Biochemist: The target is the ribonuclease P protein component from Gammaproteobacteria.

Target sequence: MSTEAFPKTARLLNARDYKPVFDHSRYKVSNKHFLFLATASQARRPRIGLVIAKKHIPKAVQRNRLKRALREAFRLHQANIPLIDIVVLARKDADKLPPVELRSMINKLIDDIITREARDTKEKDKKATRQQETLHK

Starting nanobody, numbered sequentially: EVQLVESGGGLVQPGGSLRLSCAASGFNFGYSYMSWVRQAPGKGLEWVATITATSRYKDYVDSVKGRFTISRDNAKKSLYLQMNSLRAEDTAVYYCAKFNYRRREFDYRGQGTLVTVSS

In silico complex, binder last:
């Protein structure tokens, strides 16, 4: 299997997949252009779903550009993403971001969601040492 | 293959400063969480600091907070550790590591660079 491929199993495919994230989101990070919602996943891998509404992003070519950028960022970060399902909602004017700024913004939001989950884990396990891990050789 | 090459270590007096560098190759550096870990003589590995892929979050072991600063340059595929106000207990071999956040594991390390703090 590809090391950084974006298989169908990495996607939220239907209302059944999306609904728990909307109803029970545990982590929310946002800025002017995007809202990321996340909750624990029942899958063996992190998954992503995209909500890019025509009312916010009228042109199809721009909606597809945003989808590609979001999926690419998810694919490249996937080794570090916890077992969560993420729904990304695009807001007004997200399609007007230059490519470099768009990538930078998405990457920062992914950092935010990953670190938010880590902080929750630390709060629940007050006996564990911070980020002390076994090395692989 | 993943390669991490540390440099910048040396002998320094207490209160001194050093800047460690790590040159990375063979993986998507700009999308990886990176850490510094160290091993003092006769002791186990100790996590020192971690930086997120975008540098948006940094975390440190308590004993180095306020003295050490982790940073990265994704364009140069380089990781850095600025060490100020060095103490004898900072003496160790320092390793650059790719950190797998989900597994809570350091995936790789290089040969390390020795920092000796001695009067």
């Amino acid at each position: 299997m590809s090391t950084e491929a974006f298989p169908k199993t990495a996607r939220l495919l239907n209302a059944r997949d999306y609904k728990p994230v909307f109803d029970h989101s545990r982590y929310k990070v946002s800025n002017k252009h995007f809202l990321f919602l996340a909750t624990a996943s029942q899958a063996r891998r992190p998954r992503i779903g995209l909500v890019i509404a025509k009312k916010h992003i009228p042109k199809a070519v721009q909606r597809n550009r945003l989808k590609r950028a979001l999926r690419e960022a998810f694919r490249l970060h996937q080794a570090n993403i916890p077992l969560i399902d993420i729904v990304v909602l695009a807001r007004k004017d997200a399609d007007k971001l230059p490519p470099v700024e768009l990538r930078s913004m998405i990457n920062k939001l992914i950092d935010d969601i990953i670190t938010r989950e880590a902080r929750d884990t630390k709060e629940k396990d007050k006996k564990a040492t911070r980020q002390q891990e076994t090395l692989h050789k | 293959e993943v390669q991490l090459v540390e440099s910048g270590g040396g002998l320094v007096q207490p209160g001194g400063s050093l800047r460690l560098s790590c040159a990375a190759s063979g993986f998507n550096f700009g999308y990886s969480y990176m850490s510094w870990v160290r091993q003092a003589p006769g002791k186990g590995l100790e996590w020192v600091a971690t930086i997120t892929a975008t540098s948006r979050y940094k975390d440190y072991v308590d004993s180095v907070k306020g003295r050490f600063t982790i940073s990265r340059d994704n364009a140069k595929k380089s990781l850095y550790l600025q060490m100020n106000s060095l103490r004898a207990e900072d003496t160790a071999v320092y390793y650059c590591a790719k950190f797998n956040y989900r597994r809570r594991e350091f995936d790789y390390r290089g040969q390390g660079t020795l920092v000796t703090v001695s009067s």

Structural biologist: All structures and binding effects here are computed predictions, not laboratory measurements.

Biochemist: The first step swaps the binder's tyrosine 33 to histidine in CDR1. The tyrosine rests against target Asn80 and Ile114 and hydrogen-bonds to Asp111. Does this mature affinity?

Structural biologist: No, predicted affinity erodes sharply, so the starting design remains the parent. No reliable binding pose emerges; perhaps histidine is too small and polar to cover Ile114.

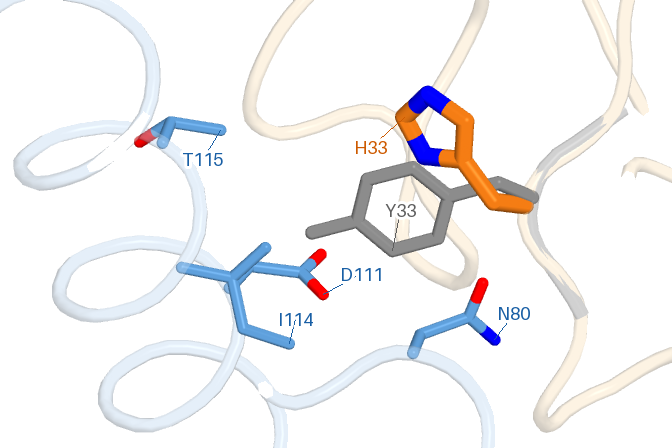
Tyrosine 33 (gray) to histidine (orange), overlaid on the parent's pose, with target Asn80, Asp111 and Ile114 in blue. Throughout, dashed lines are the polar contacts of just the one model drawn; a bond that most other predictions lack is treated as absent in the text.

Biochemist: Next come tyrosine 57 to aspartate in CDR2 and phenylalanine 106 to leucine in CDR3. Tyr57 contacts target Asp112, Thr115 and Arg119; Phe106 touches target Leu135. How does the bound state respond?

Structural biologist: It is predicted to be greatly destabilised, with no dependable pose. Target Asp112 might repel the aspartate, but neither swap is isolated.

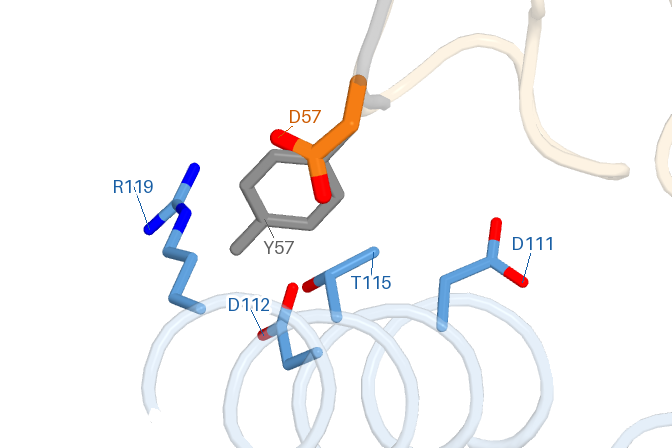
Tyrosine 57 to aspartate, overlaid on the parent's pose, near target Asp112, Thr115 and Arg119.

Biochemist: Weaker or stronger with tyrosine 33 to tryptophan, again beside target Asn80, Asp111 and Ile114?

Structural biologist: Much stronger in the prediction, and this becomes the parent. Trp33 covers Asn80 and Ile114 without the hydrogen bond, while the backbone of binder Ala53 gains one to Asp111. The broader ring probably suits this partly hydrophobic patch.

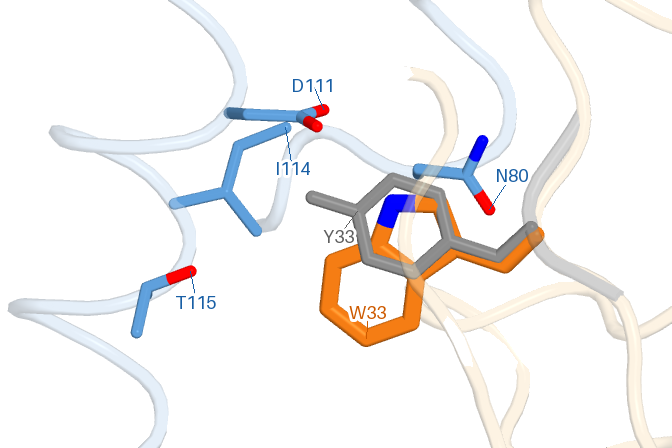
Tyrosine 33 to tryptophan, near target Asn80, Asp111 and Ile114.

Biochemist: In CDR1, Tyr31 lies against target Leu76 and His77, its backbone bonding to Asn80. Is tyrosine 31 to arginine affinity-maturing?

Structural biologist: No, modelled affinity falls steeply, and the binder cannot be placed reliably. A charged group may be unwelcome beside Leu76.

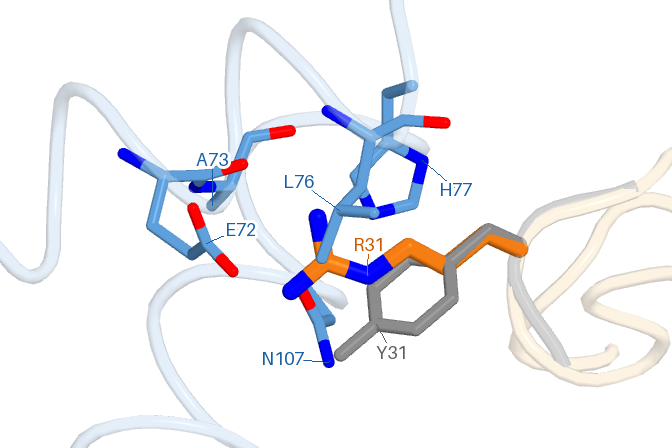
Tyrosine 31 to arginine, overlaid on the parent's pose, near target Leu76, His77 and Asn107.

Biochemist: What does tryptophan 33 to glutamine, removing the ring over target Asn80 and Ile114, do to the complex?

Structural biologist: It strongly destabilises the predicted complex. Glutamine only grazes those residues, and backbone hydrogen bonds from binder Ala53 and Tyr101 disappear. A large aromatic face seems necessary here.

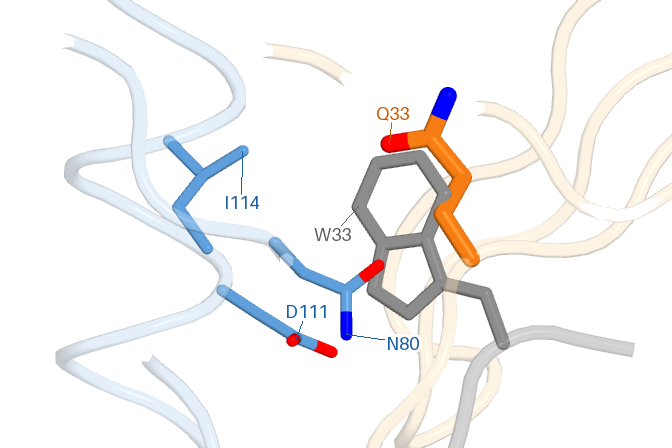
Tryptophan 33 to glutamine, near target Asn80, Asp111 and Ile114.

Biochemist: Now arginine 56 to serine in CDR2, with arginine 102 to alanine in CDR3. Arg56 touches target Lys108 and salt-bridges to Asp112; Arg102 lies along target Pro46, Ile81 and Pro82. Weaker or stronger?

Structural biologist: Stronger, as computed, and both join Trp33 in the parent. Ser56 hydrogen-bonds to target Asp111 and Asp112, while Ala102 keeps a backbone bond to target Ala79. The pose shifts, and Trp33 gains a bond to Asp111 and contact with target Ala118. Smaller side chains may let the binder settle better, though neither swap can take sole credit.

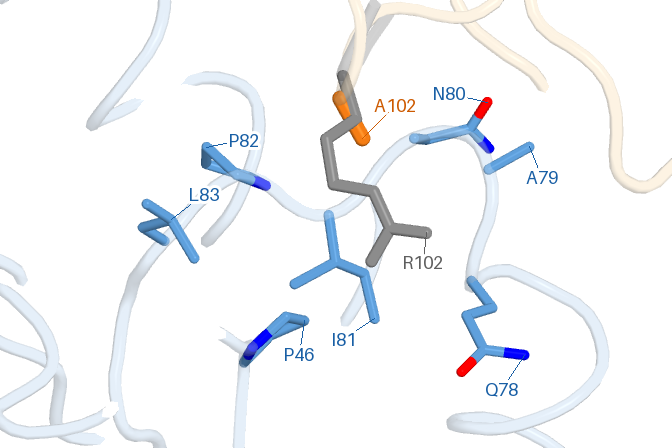
Arginine 102 to alanine, near target Pro46, Ala79, Ile81 and Pro82.

Biochemist: Tyr31 now touches target Asn107 as well as Leu76 and His77. Would tyrosine 31 to histidine mature affinity?

Structural biologist: No, predicted affinity stays about flat, and the parent stands. Histidine keeps the Leu76 and His77 contacts and hydrogen-bonds to Asn107, so its ring apparently does much the same job.

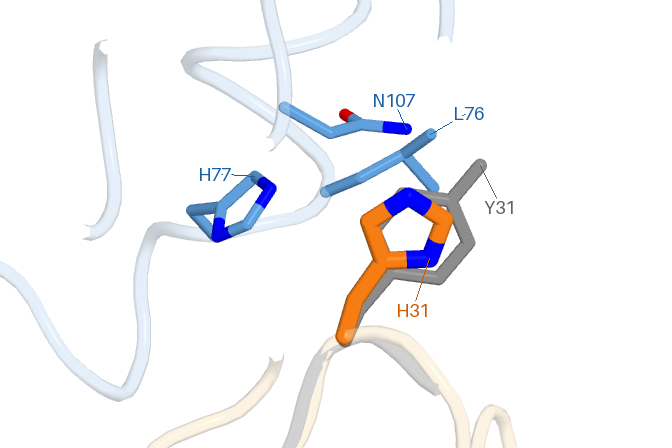
Tyrosine 31 to histidine, near target Leu76, His77 and Asn107.

Biochemist: Ala102 holds target Ala79 backbone to backbone. How does alanine 102 to tyrosine affect the bound state?

Structural biologist: The modelled state is greatly destabilised. Tyrosine reaches target Leu83 and the backbone of Arg44, but binder Thr52 loses its bond to target Asp111, and binder Tyr101 leaves target Ile114. The added bulk probably disturbs more valuable contacts.

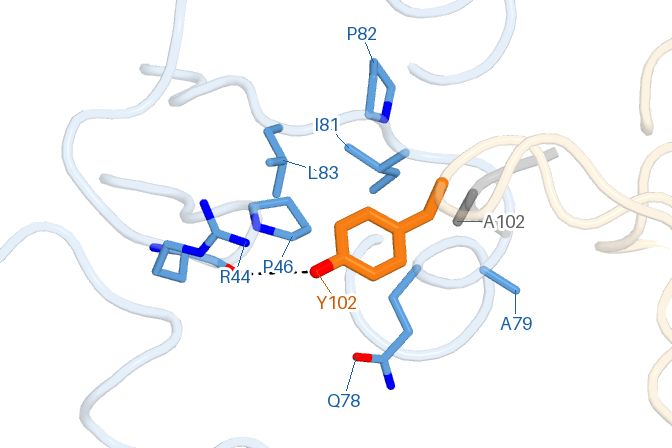
Alanine 102 to tyrosine, near target Arg44, Ala79 and Leu83.

Biochemist: Take alanine 53 to glycine in CDR2, plus alanine 102 to arginine. The alanines' backbones bond to target Asp111 and Ala79, respectively. Weaker or stronger?

Structural biologist: Much weaker, by prediction. Arg102 regains target Pro46, Ile81 and Pro82, but Gly53 scarcely meets Asp111, and binder Trp33 loses target Ala118. Glycine may loosen CDR2, or arginine may unseat the binder; the pair cannot tell us which.

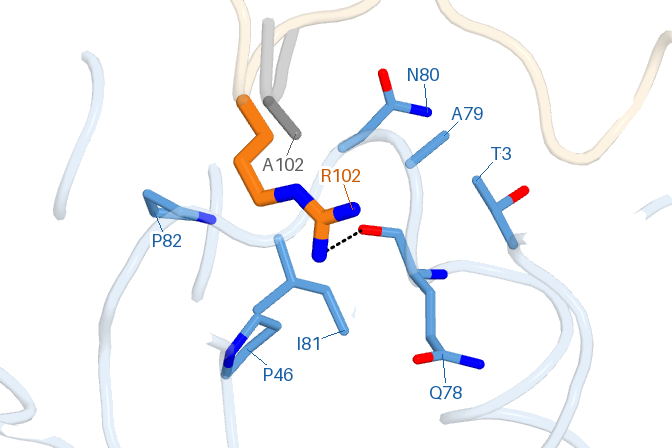
Alanine 102 to arginine, near target Pro46, Gln78, Ile81 and Pro82.

Biochemist: Does tyrosine 31 to isoleucine, against target Leu76, His77 and Asn107, count as maturation?

Structural biologist: No, computed affinity is about level, so tyrosine stays. Isoleucine keeps that packing but loses the backbone bond to target Asn80. The pose shifts, with gains and losses elsewhere that may cancel.

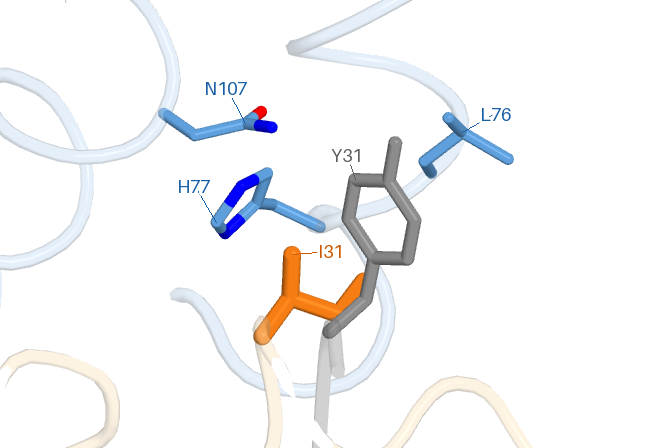
Tyrosine 31 to isoleucine, near target Leu76, His77 and Asn107.

Biochemist: This step pairs threonine 54 to histidine in CDR2 with alanine 102 to tyrosine. Thr54 touches target Lys108 and hydrogen-bonds to Asp111; Ala102 bonds to target Ala79. What happens to the complex?

Structural biologist: It is predicted to be much less stable. His54 reaches target His77 and Asn107 but gives up the side-chain bond to Asp111, as does binder Trp33. Tyr102 lies along target Asn80 to Leu83. That tyrosine is already damaging alone, so histidine's share is unclear.

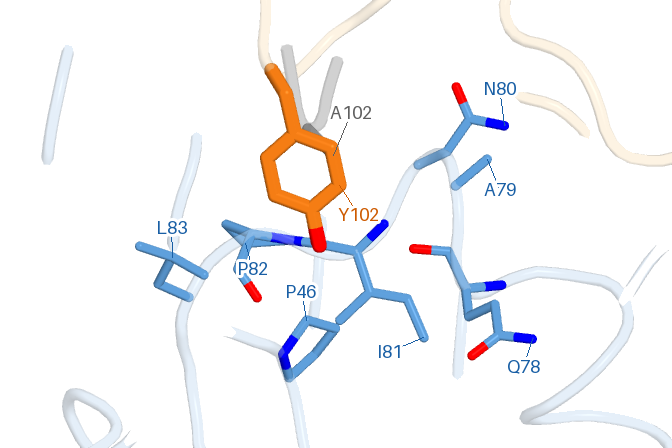
Alanine 102 to tyrosine, near target Asn80, Ile81, Pro82 and Leu83.

Biochemist: Weaker or stronger with tyrosine 31 to leucine, at the target's Leu76, His77 and Asn107 patch?

Structural biologist: Weaker in the model. Leucine keeps Leu76 and His77 but misses Asn107. Tyrosine, histidine and isoleucine all reach it, suggesting that shape matters beyond hydrophobicity.

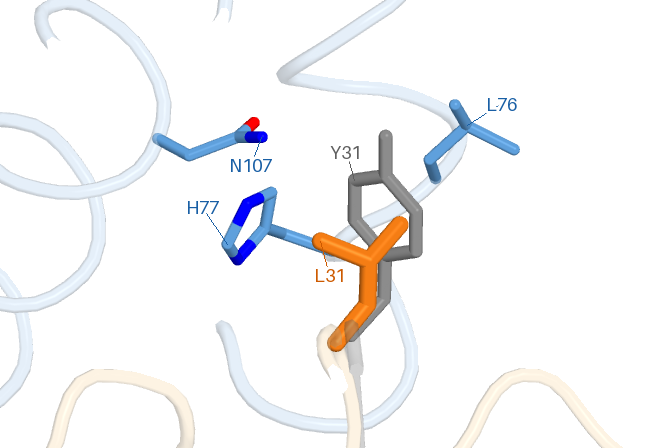
Tyrosine 31 to leucine, near target Leu76, His77 and Asn107.

Biochemist: In CDR3, Asn100 leans on target Ala79. Would asparagine 100 to arginine improve affinity?

Structural biologist: No, expected affinity hardly moves, and the parent is kept. Arginine still touches Ala79. Binder Ala102 gains target Asn80 while binder Trp33 loses target Ala118, possibly an even trade.

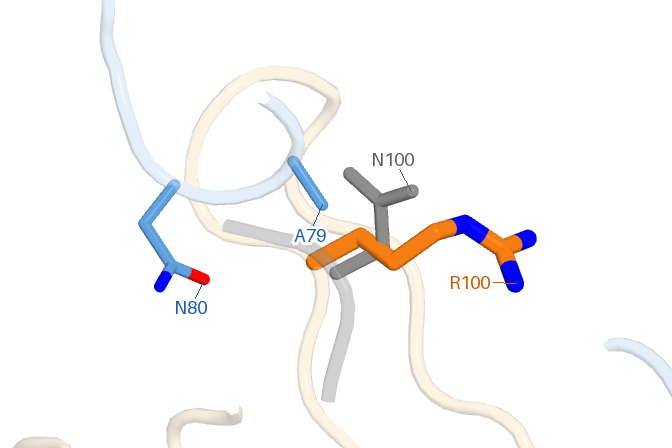
Asparagine 100 to arginine, near target Ala79 and Asn80.

Biochemist: CDR3's Tyr101 contacts target Asn80, Pro82, Ile114 and Ala118, bonding to Glu117 and, through its backbone, Ala79. How does tyrosine 101 to phenylalanine affect the bound state?

Structural biologist: It is heavily destabilised in the prediction. The ring keeps most of its packing, but both bonds and the Ala118 contact go, and a new salt bridge from binder Arg104 to Glu117 does not compensate. The hydroxyl likely anchors the loop.

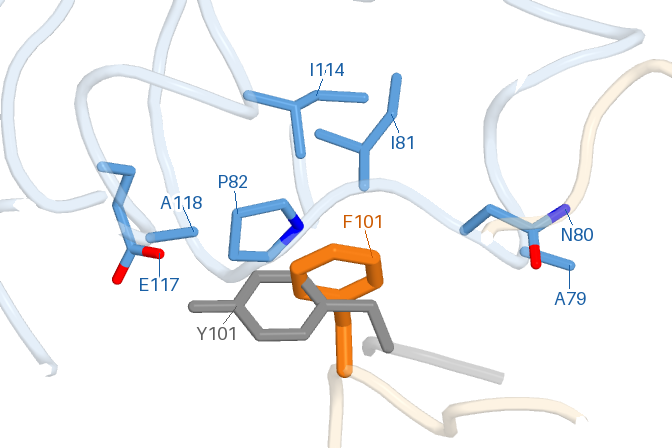
Tyrosine 101 to phenylalanine, near target Asn80, Pro82, Ile114 and Glu117.

Biochemist: And asparagine 100 to aspartate, beside target Ala79: weaker or stronger?

Structural biologist: Weaker, as modelled. The Ala79 contact persists. Binder Trp33 loses target Ala118, but that also happens with the tolerated arginine, so the contacts don't explain the drop.

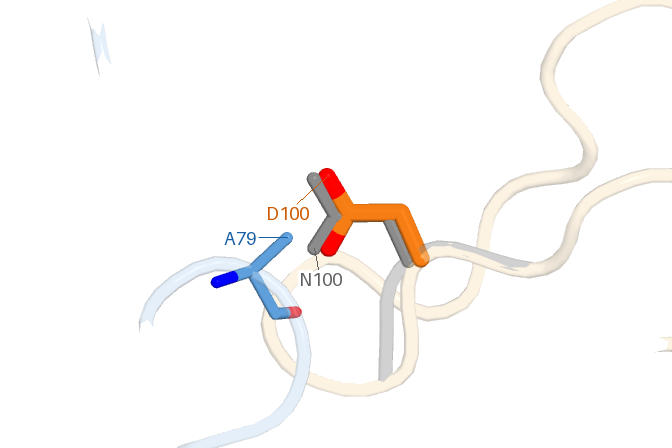
Asparagine 100 to aspartate, near target Ala79.

Biochemist: In CDR2, Ser55 only brushes target Asp111. Is serine 55 to lysine affinity-maturing?

Structural biologist: No, predicted affinity is essentially unchanged, and serine stays. Lysine hardly engages Asp111 either, probably leaving its charge without a partner.

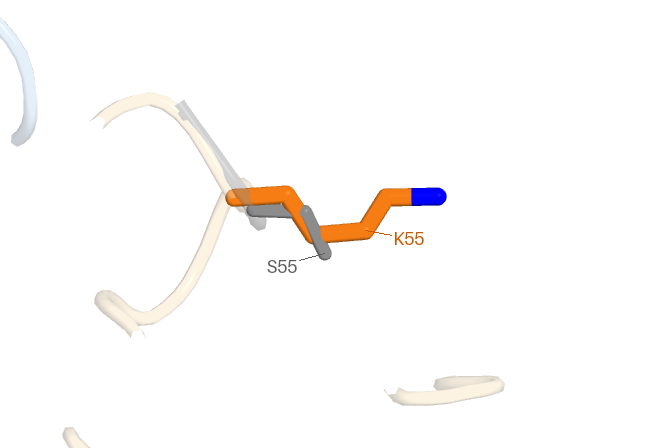
Serine 55 to lysine, with no target residue close enough to draw.

Biochemist: Which design comes out best overall?

Structural biologist: The one carrying tyrosine 33 to tryptophan, arginine 56 to serine and arginine 102 to alanine. It is predicted to bind far better than the start, with a confidently modelled interface.

Its sequence: EVQLVESGGGLVQPGGSLRLSCAASGFNFGYSWMSWVRQAPGKGLEWVATITATSSYKDYVDSVKGRFTISRDNAKKSLYLQMNSLRAEDTAVYYCAKFNYARREFDYRGQGTLVTVSS

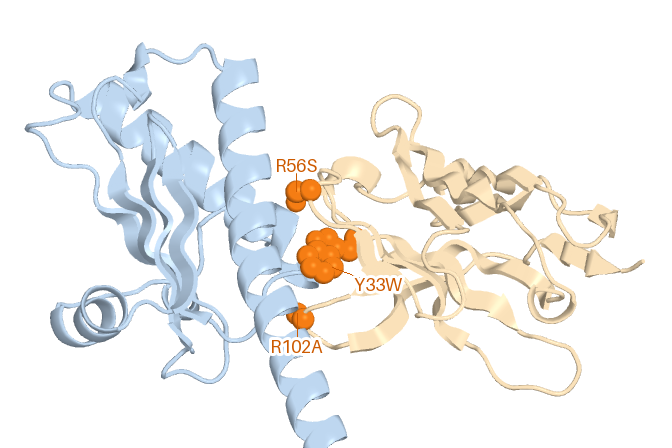
The final complex, with the target pale blue, the binder pale orange and the changed side chains as orange spheres.

Biochemist: So what does this target want from a binder?

Structural biologist: The predictions favor aromatic cover over target Asn80 and Ile114: tryptophan at binder position 33, and tyrosine at 101 with its hydroxyl reaching target Glu117. Around target Asp111, they favor small CDR2 residues offering side-chain or backbone hydrogen bonds, namely Thr52, Ala53, Thr54 and Ser56. Further along, binder Tyr57 rests on target Thr115 and Arg119, and binder Asp59 pairs with target Lys122.

Binder position 31 does best spanning target Leu76, His77 and Asn107, as tyrosine, histidine or isoleucine can. At binder position 102, alanine suffices for the backbone bond to target Ala79.

On the binder, the predictions disfavor smaller polar residues at 33, arginine or leucine at 31, aspartate at 100, losing the hydroxyl at 101 and tyrosine at 102. Glycine at 53, histidine at 54, aspartate at 57, arginine at 102 and leucine at 106 are suspect only from paired swaps.